The target is an HTH hxlR-type domain-containing protein: MNQSDICPRFEKAVELLSKRWVALIVFQLLSSPQRFSEIEAALTNLSGRVLSERLKELEAAGIVKREVFAETPVRIEYSLTDMGRSLAPVFEEISKWSTEWITLES

The starting binder is an antibody Fv with a heavy and a light chain: VH: EVQLQQSGPELVKPGASVKISCKASGYSFTLSNMNWVKQSHGKNLEWIGLIYLITGYTRYNQKFKGKATLTVDKSSRTAYMELLSLTSEDSAVYYCARFSILSGGLAVWGAGTTVTVSS VL: DIQMTQTTSSLSASLGDRVTISCRASQDIRGYLHWYQQKPDGTVNLLIFYASRLHSGVPSRFSGSGSGTDYSLTISNLEQEDIATYFCQQDYSSSATFGGGTKLEIK

Predicted structure:
Amino acid sequence: MNQSDICPRFEKAVELLSKRWVALIVFQLLSSPQRFSEIEAALTNLSGRVLSERLKELEAAGIVKREVFAETPVRIEYSLTDMGRSLAPVFEEISKWSTEWITLES
Amino acid sequence: EVQLQQSGPELVKPGASVKISCKASGYSFTLSNMNWVKQSHGKNLEWIGLIYLITGYTRYNQKFKGKATLTVDKSSRTAYMELLSLTSEDSAVYYCARFSILSGGLAVWGAGTTVTVSS
Amino acid sequence: DIQMTQTTSSLSASLGDRVTISCRASQDIRGYLHWYQQKPDGTVNLLIFYASRLHSGVPSRFSGSGSGTDYSLTISNLEQEDIATYFCQQDYSSSATFGGGTKLEIK
Repeated sequence: MNQSDICPRFEKAVELLSKRWVALIVFQLLSSPQRFSEIEAALTNLSGRVLSERLKELEAAGIVKREVFAETPVRIEYSLTDMGRSLAPVFEEISKWSTEWITLES
Repeated sequence: EVQLQQSGPELVKPGASVKISCKASGYSFTLSNMNWVKQSHGKNLEWIGLIYLITGYTRYNQKFKGKATLTVDKSSRTAYMELLSLTSEDSAVYYCARFSILSGGLAVWGAGTTVTVSS
Repeated sequence: DIQMTQTTSSLSASLGDRVTISCRASQDIRGYLHWYQQKPDGTVNLLIFYASRLHSGVPSRFSGSGSGTDYSLTISNLEQEDIATYFCQQDYSSSATFGGGTKLEIK
């Protein structure tokens, strides 16, 4: 495997992870599968339109899966794939680094 | 690495309220959720609810809505549970427990806070 | 709410035995099942997460298995320190629930 393969993959990952709300949606889903309305309620500053867009992007990226259960009424759940769950240690290292080096001035 | 220190035992009268604290030490306080669990008579564990430490979003077991209130103070790295209108049925050991984003499940538990409601 | 049932409330075994503790969910929990050990002094430790994954620092004599509604915890080569009460817990639904616990004693 050559160095050029590493750079494009890293660039794609950073682009995806830096989109607004992506980290918080992943954090919300780490604990349990959830319906759209549950994610929306937990992220109060996030509009339903933006949430829908982010969930579609995350599904397309293979991070989130959307499952439809044939119940009455129909139940739709969002959950993390194994790929999505593997982001947990990445976010933890970012949190550790940011706690040490990033200051929040008011 | 993360340790949870809970406030000491409470002896309270029926009808009163009590507020239990759970202080986190260690690195990553805000990237998870804090859970609260009631243990009655040294036996049954009942999940009370959780609070997401970044957003303050809460979920409650329906049984404890109106009984328990969960809050967090990020600056002091402390989670709180307030129990209202205490009765003898509220006498129990109450645990805080932190969800692990690295594994899953409640990986770190406090030592428990004994609440005794007596007349 | 999803009910979690541990039909065996207490279990006696000898040192070195292999014991299996069962946990059944009232509906499919998709492997969102965790096992905890509560020592006699009240200390609670996570043993197994997501049905079968061993938590860091837990001895390899502990293992978990199962899917859907049926799950089990196995302790091989039982040791004195394994005297405890064992609880299963699901967090698939928005309201987490615990099993009733299985108290393990050494005879």

Numbering runs sequentially along each chain. Binder residues are marked heavy or light, and unmarked residues belong to the target. All structures and outcomes here come from a prediction model, and real binding may differ.

The site has a helical face that includes L24, F27, Q28 and L30, together with R85, A88, P89, E92 and S95. Beside it are a loop carrying S31, S32 and P33, and strands bearing the charged K65, E67, R75 and E77. The heavy chain lies mainly over the helices, the light chain reaches the strands, and both meet the loop. Each trial alters the parent sequence, meaning the best design so far.

Trial 1 makes heavy L31Y, which is predicted to be harmful. The leucine, in CDR-H1, rests against F27 and S95, whereas the tyrosine variant cannot be placed on the target with confidence. The ring may be too bulky for this space. Leucine stays.

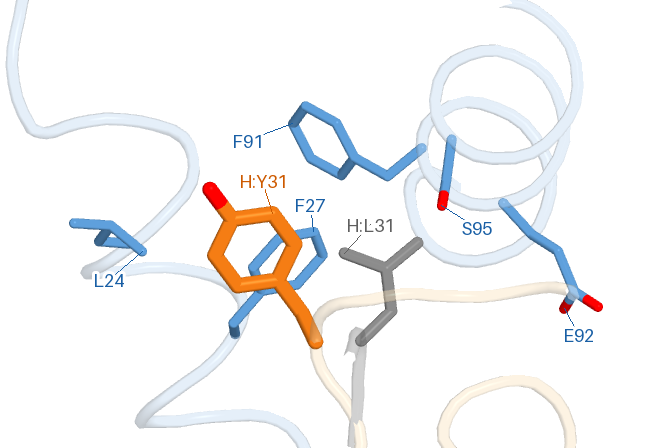
Heavy L31Y, overlaid on the parent's pose near F27, E92 and S95, with the old side chain in gray, the new one in orange and target residues in blue. Throughout, dashed lines are the polar contacts of just the one model drawn; the text goes by what most predictions agree on, which may be fewer bonds.

Trial 2 makes heavy L102T, and predicted affinity is higher. This CDR-H3 leucine lies against P89 and E92, while threonine only grazes E92. Less contact does not explain a gain, though a small polar group may suit the neighborhood of a carboxylate better. Threonine enters the parent sequence.

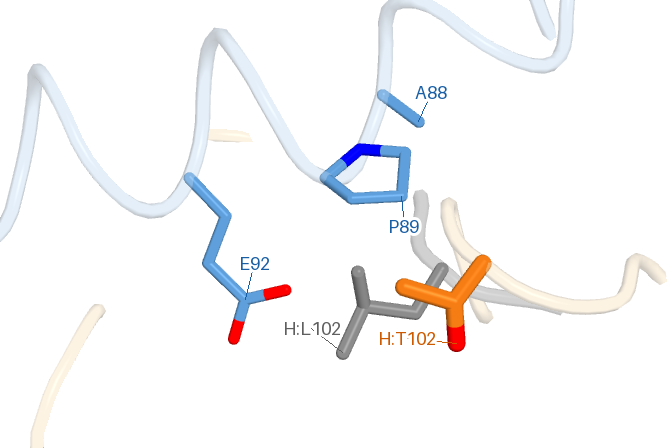
Heavy L102T beside A88, P89 and E92.

In trial 3, light R30V is expected to be a much weaker binder. The CDR-L1 arginine forms a salt bridge with E67, despite sitting near the positive K65. Valine has neither its charge nor its reach, and no reliable pose emerges. The change is discarded.

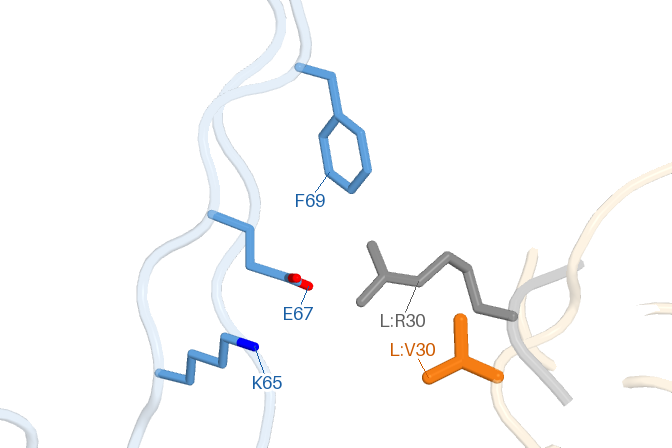
Light R30V near K65, E67 and F69.

Trial 4 tries light R30Y, which gives a far poorer predicted binder. Tyrosine is large and can hydrogen bond, but it cannot form the salt bridge, and the pose is again uncertain. Both results suggest that pairing with E67 is worth more than the repulsion from K65 costs. Arginine remains.

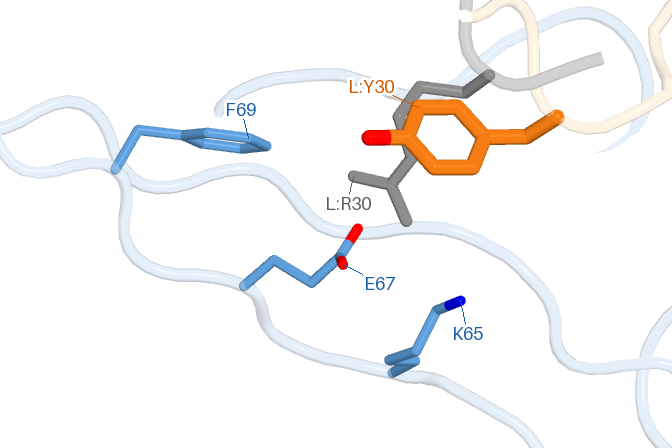
Light R30Y near K65, E67 and F69.

Trial 5 combines heavy N33I + heavy I101L + light G31N, and predicted affinity is much higher. In CDR-H1, heavy N33 only brushes S31, whereas isoleucine packs against L30. In CDR-H3, heavy 101 trades L30 for F27 while keeping contact with E92. Light 31 has no consistent contact before or after. The two heavy side chains plausibly cover the hydrophobic patch better together, but no single change can be credited. All three are carried forward.

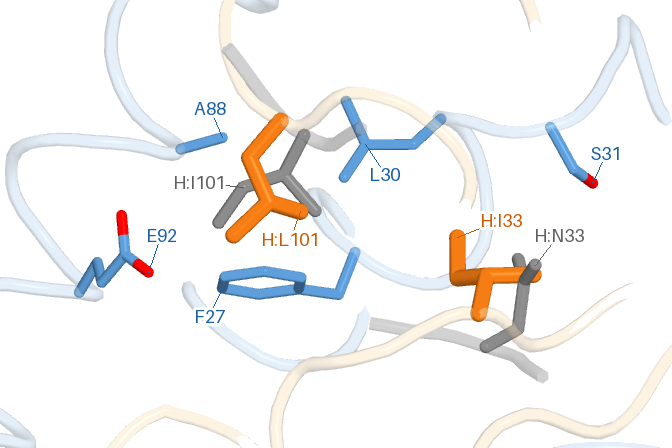
Heavy I101L + heavy N33I around F27, L30, S31 and E92.

In trial 6, heavy L101R is predicted to be very harmful. Leucine sits against F27 and E92, and with arginine the model finds no dependable placement. Although arginine could in principle pair with E92, a long charged side chain probably fits poorly against the neighboring hydrophobic surface. Leucine is retained.

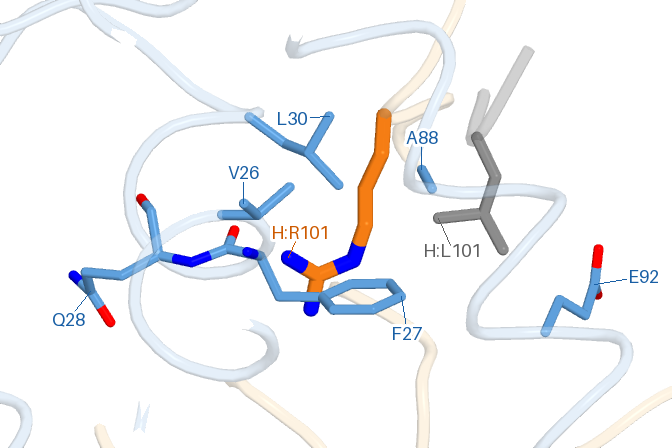
Heavy L101R, overlaid on the parent's pose near F27, L30, A88 and E92.

Trial 7 makes light S94G, which is predicted to be harmless but no help. The CDR-L3 serine has only a glancing contact with E38, and glycine has no lasting one, so there seems to be little to lose. The parent sequence keeps serine.

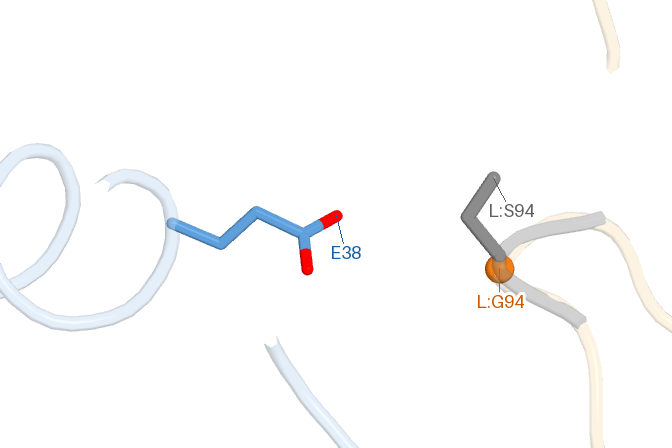
Light S94G near E38.

Trial 8, heavy I33L + heavy L101I + light Y50F, yields a poorer predicted binder. Heavy 33 shifts from L30 to S31, and heavy 101 leaves F27 for L30 and A88, still touching E92. In CDR-L2, phenylalanine keeps the packing against R85 but lacks the hydroxyl that hydrogen bonds to it. Either the rearranged packing or the missing bond could be responsible, and the set is dropped.

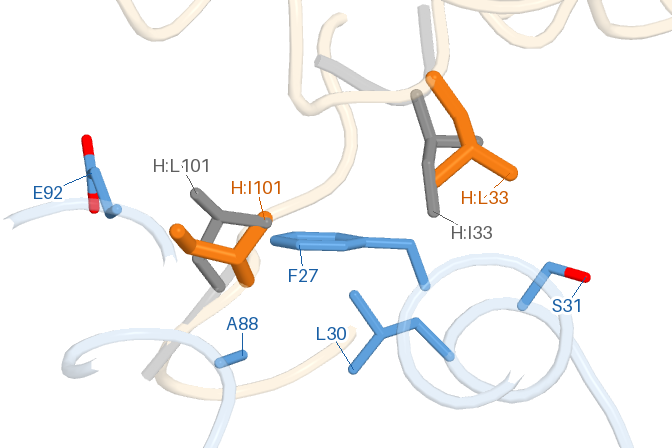
Heavy L101I + heavy I33L around F27, L30, S31 and A88.

With heavy R59S + heavy L101I + light R30Y in trial 9, predicted affinity is lower. Shortening heavy R59 in CDR-H2 removes hydrogen bonds to S31 and S32, and heavy Y52 also loses its bond to S31. Heavy I101 adds L30 and A88 to its contacts, while heavy I33 moves from L30 to F27. Light Y30 keeps the arginine's contact with F69 but gives up E67. A pose survives here, so that salt bridge is not indispensable in every background. The lost polar contacts may outweigh the added packing, and the parent sequence stands.

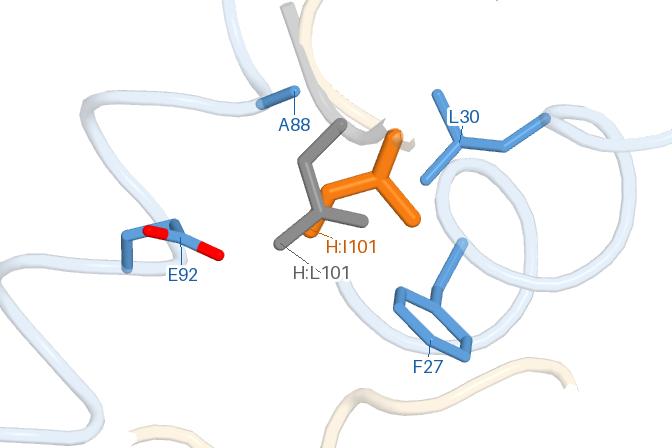
Heavy L101I among F27, L30, A88 and E92.

Trial 10 makes heavy L50Y + heavy L101I + heavy S103N, and the result is expected to be a weaker binder. Heavy 50 goes from skimming S31 to packing and hydrogen bonding with it. Heavy I101 again adds L30 and A88, and heavy 103 stays marginal to R85. Elsewhere, heavy R59 swaps its bond to S31 for a salt bridge with E38, and heavy S28 loses hold of E92. None of the changes is kept. Heavy L101I recurs in three unfavorable combinations, which makes it a suspect, but it has not been tested alone.

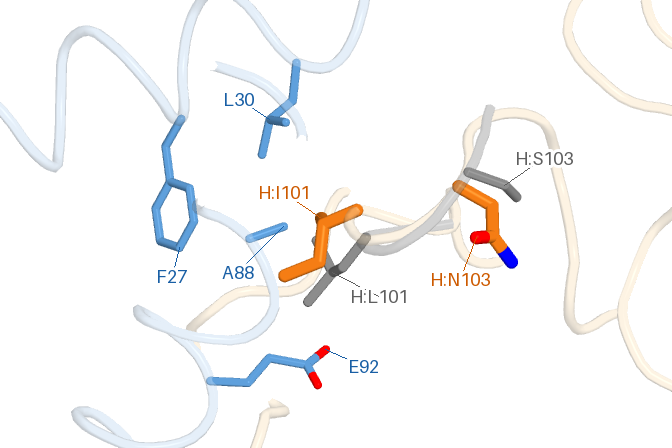
Heavy L101I + heavy S103N, with F27, L30, A88 and E92 shown.

In trial 11, heavy S28D + heavy Y52N + light Y32D is a far poorer predicted binder. In the parent, heavy S28 hydrogen bonds to E92 and light Y32 leans on P33. Heavy Y52, in CDR-H2, packs against Q28 and hydrogen bonds to its backbone and to S31. The variant has no trustworthy pose. Likely causes are the loss of two aromatic rings and an aspartate placed beside the acidic E92. All three changes are rejected.

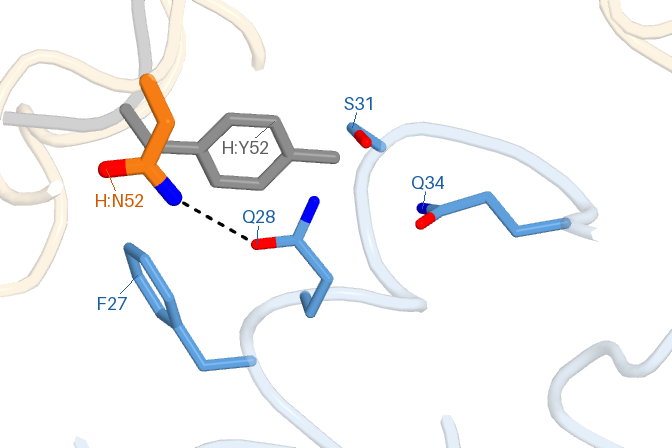
Heavy Y52N near F27, Q28, S31 and Q34.

Trial 12 makes heavy I54T, and predicted affinity is lower. The CDR-H2 isoleucine packs against L24, which the smaller, more polar threonine hardly reaches. Heavy Y57 picks up contact with Q28, evidently without making up the loss. L24 appears to prefer a substantial hydrophobic partner, so isoleucine stays.

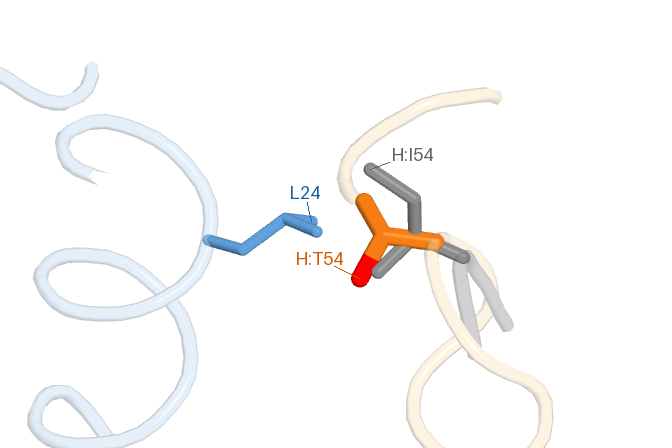
Heavy I54T beside L24.

Trial 13 combines heavy F99L + light H55N + light D91T, which is predicted to be helpful. In CDR-H3, leucine preserves the phenylalanine's packing against L30 and S31. Light 55 makes no regular contact in either form, and light T91 adds a faint touch of P33 to those with S31 and S32. Heavy L101 gains A88 and light Y92 gains packing against E77, while light Y50 loses its contacts with R85. A smaller side chain and the removal of a charge near the loop may let the surfaces settle better, but the contributions cannot be separated. All three join the parent sequence.

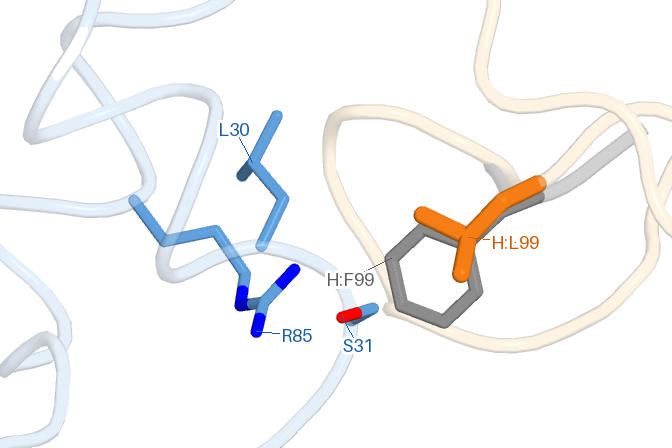
Heavy F99L near L30, S31 and R85.

In trial 14, heavy G104Y leaves predicted affinity about the same. The CDR-H3 glycine scarcely meets L30 and R85, whereas tyrosine hydrogen bonds to D82 and lies against R85. However, heavy L101 loses F27, which may cancel the gain. Glycine is kept.

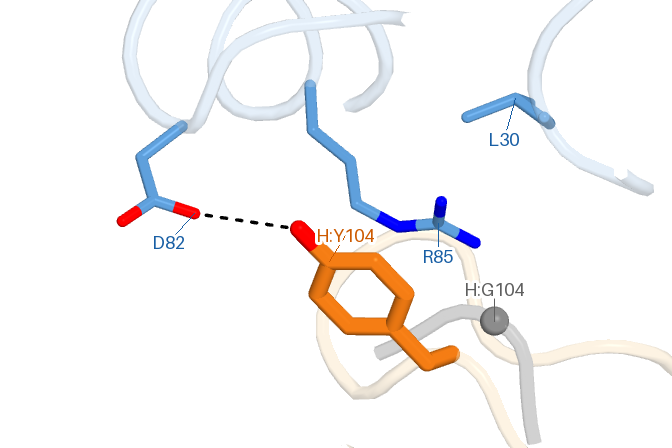
Heavy G104Y near L30, D82 and R85.

Trial 15 makes heavy L31N + heavy Y52T + light Y32N, and this variant is expected to be a much weaker binder. Heavy N31 keeps F27 and hydrogen bonds to S95, but loses the leucine's packing against E92 and S95. Heavy T52 lacks both of the tyrosine's hydrogen bonds and only brushes Q28, and light N32 hardly reaches P33. Light R53 also comes close to the like-charged R85. Small polar groups seem unable to replace these larger side chains as a set, and the changes are dropped.

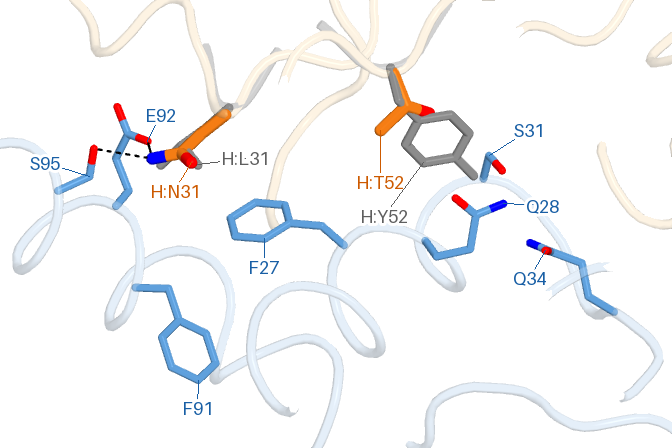
Heavy L31N + heavy Y52T around F27, Q28, S31, E92 and S95.

The best design overall comes from trial 13: VH: EVQLQQSGPELVKPGASVKISCKASGYSFTLSIMNWVKQSHGKNLEWIGLIYLITGYTRYNQKFKGKATLTVDKSSRTAYMELLSLTSEDSAVYYCARLSLTSGGLAVWGAGTTVTVSS VL: DIQMTQTTSSLSASLGDRVTISCRASQDIRNYLHWYQQKPDGTVNLLIFYASRLNSGVPSRFSGSGSGTDYSLTISNLEQEDIATYFCQQTYSSSATFGGGTKLEIK

It carries heavy N33I + F99L + I101L + L102T and light G31N + H55N + D91T. It is a far better predicted binder than the start, and its interface is modelled with confidence.

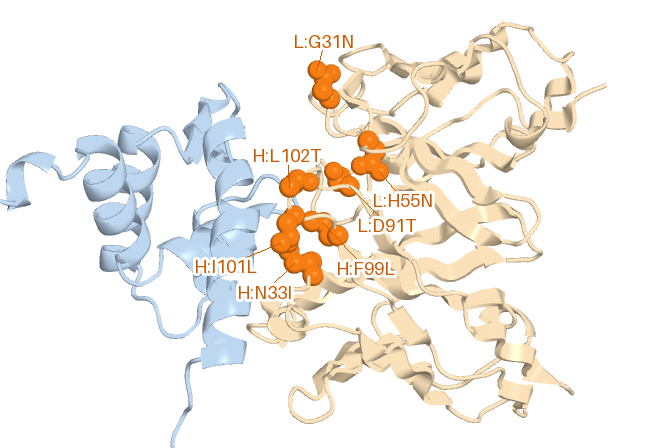
The final complex, with the target in pale blue, the binder in pale orange and side chains that differ from the start as orange spheres.

For this target, the predictions favor aliphatic side chains over L24, F27 and L30: isoleucine at heavy 33 and 54, and leucine at heavy 31, 99 and 101. Near P89 and E92, they prefer threonine to leucine at heavy 102. Around Q28 and the S31 to P33 loop, they favor keeping heavy Y52, heavy R59 and light Y32, although these were only changed in combinations. On the strands, they favor arginine at light 30 to pair with E67. The final model also has light Y92 bonded to R75 and E77, and salt bridges from heavy R98 to E92 and from light R53 to D82, but no trial alters these residues.

The predictions argue against tyrosine at heavy 31, arginine at heavy 101, threonine at heavy 54, and valine or tyrosine at light 30. They also discourage replacing heavy Y52 and light Y32 together with small polar residues. Added contacts alone are a poor guide, especially when they come at the expense of existing packing or hydrogen bonds.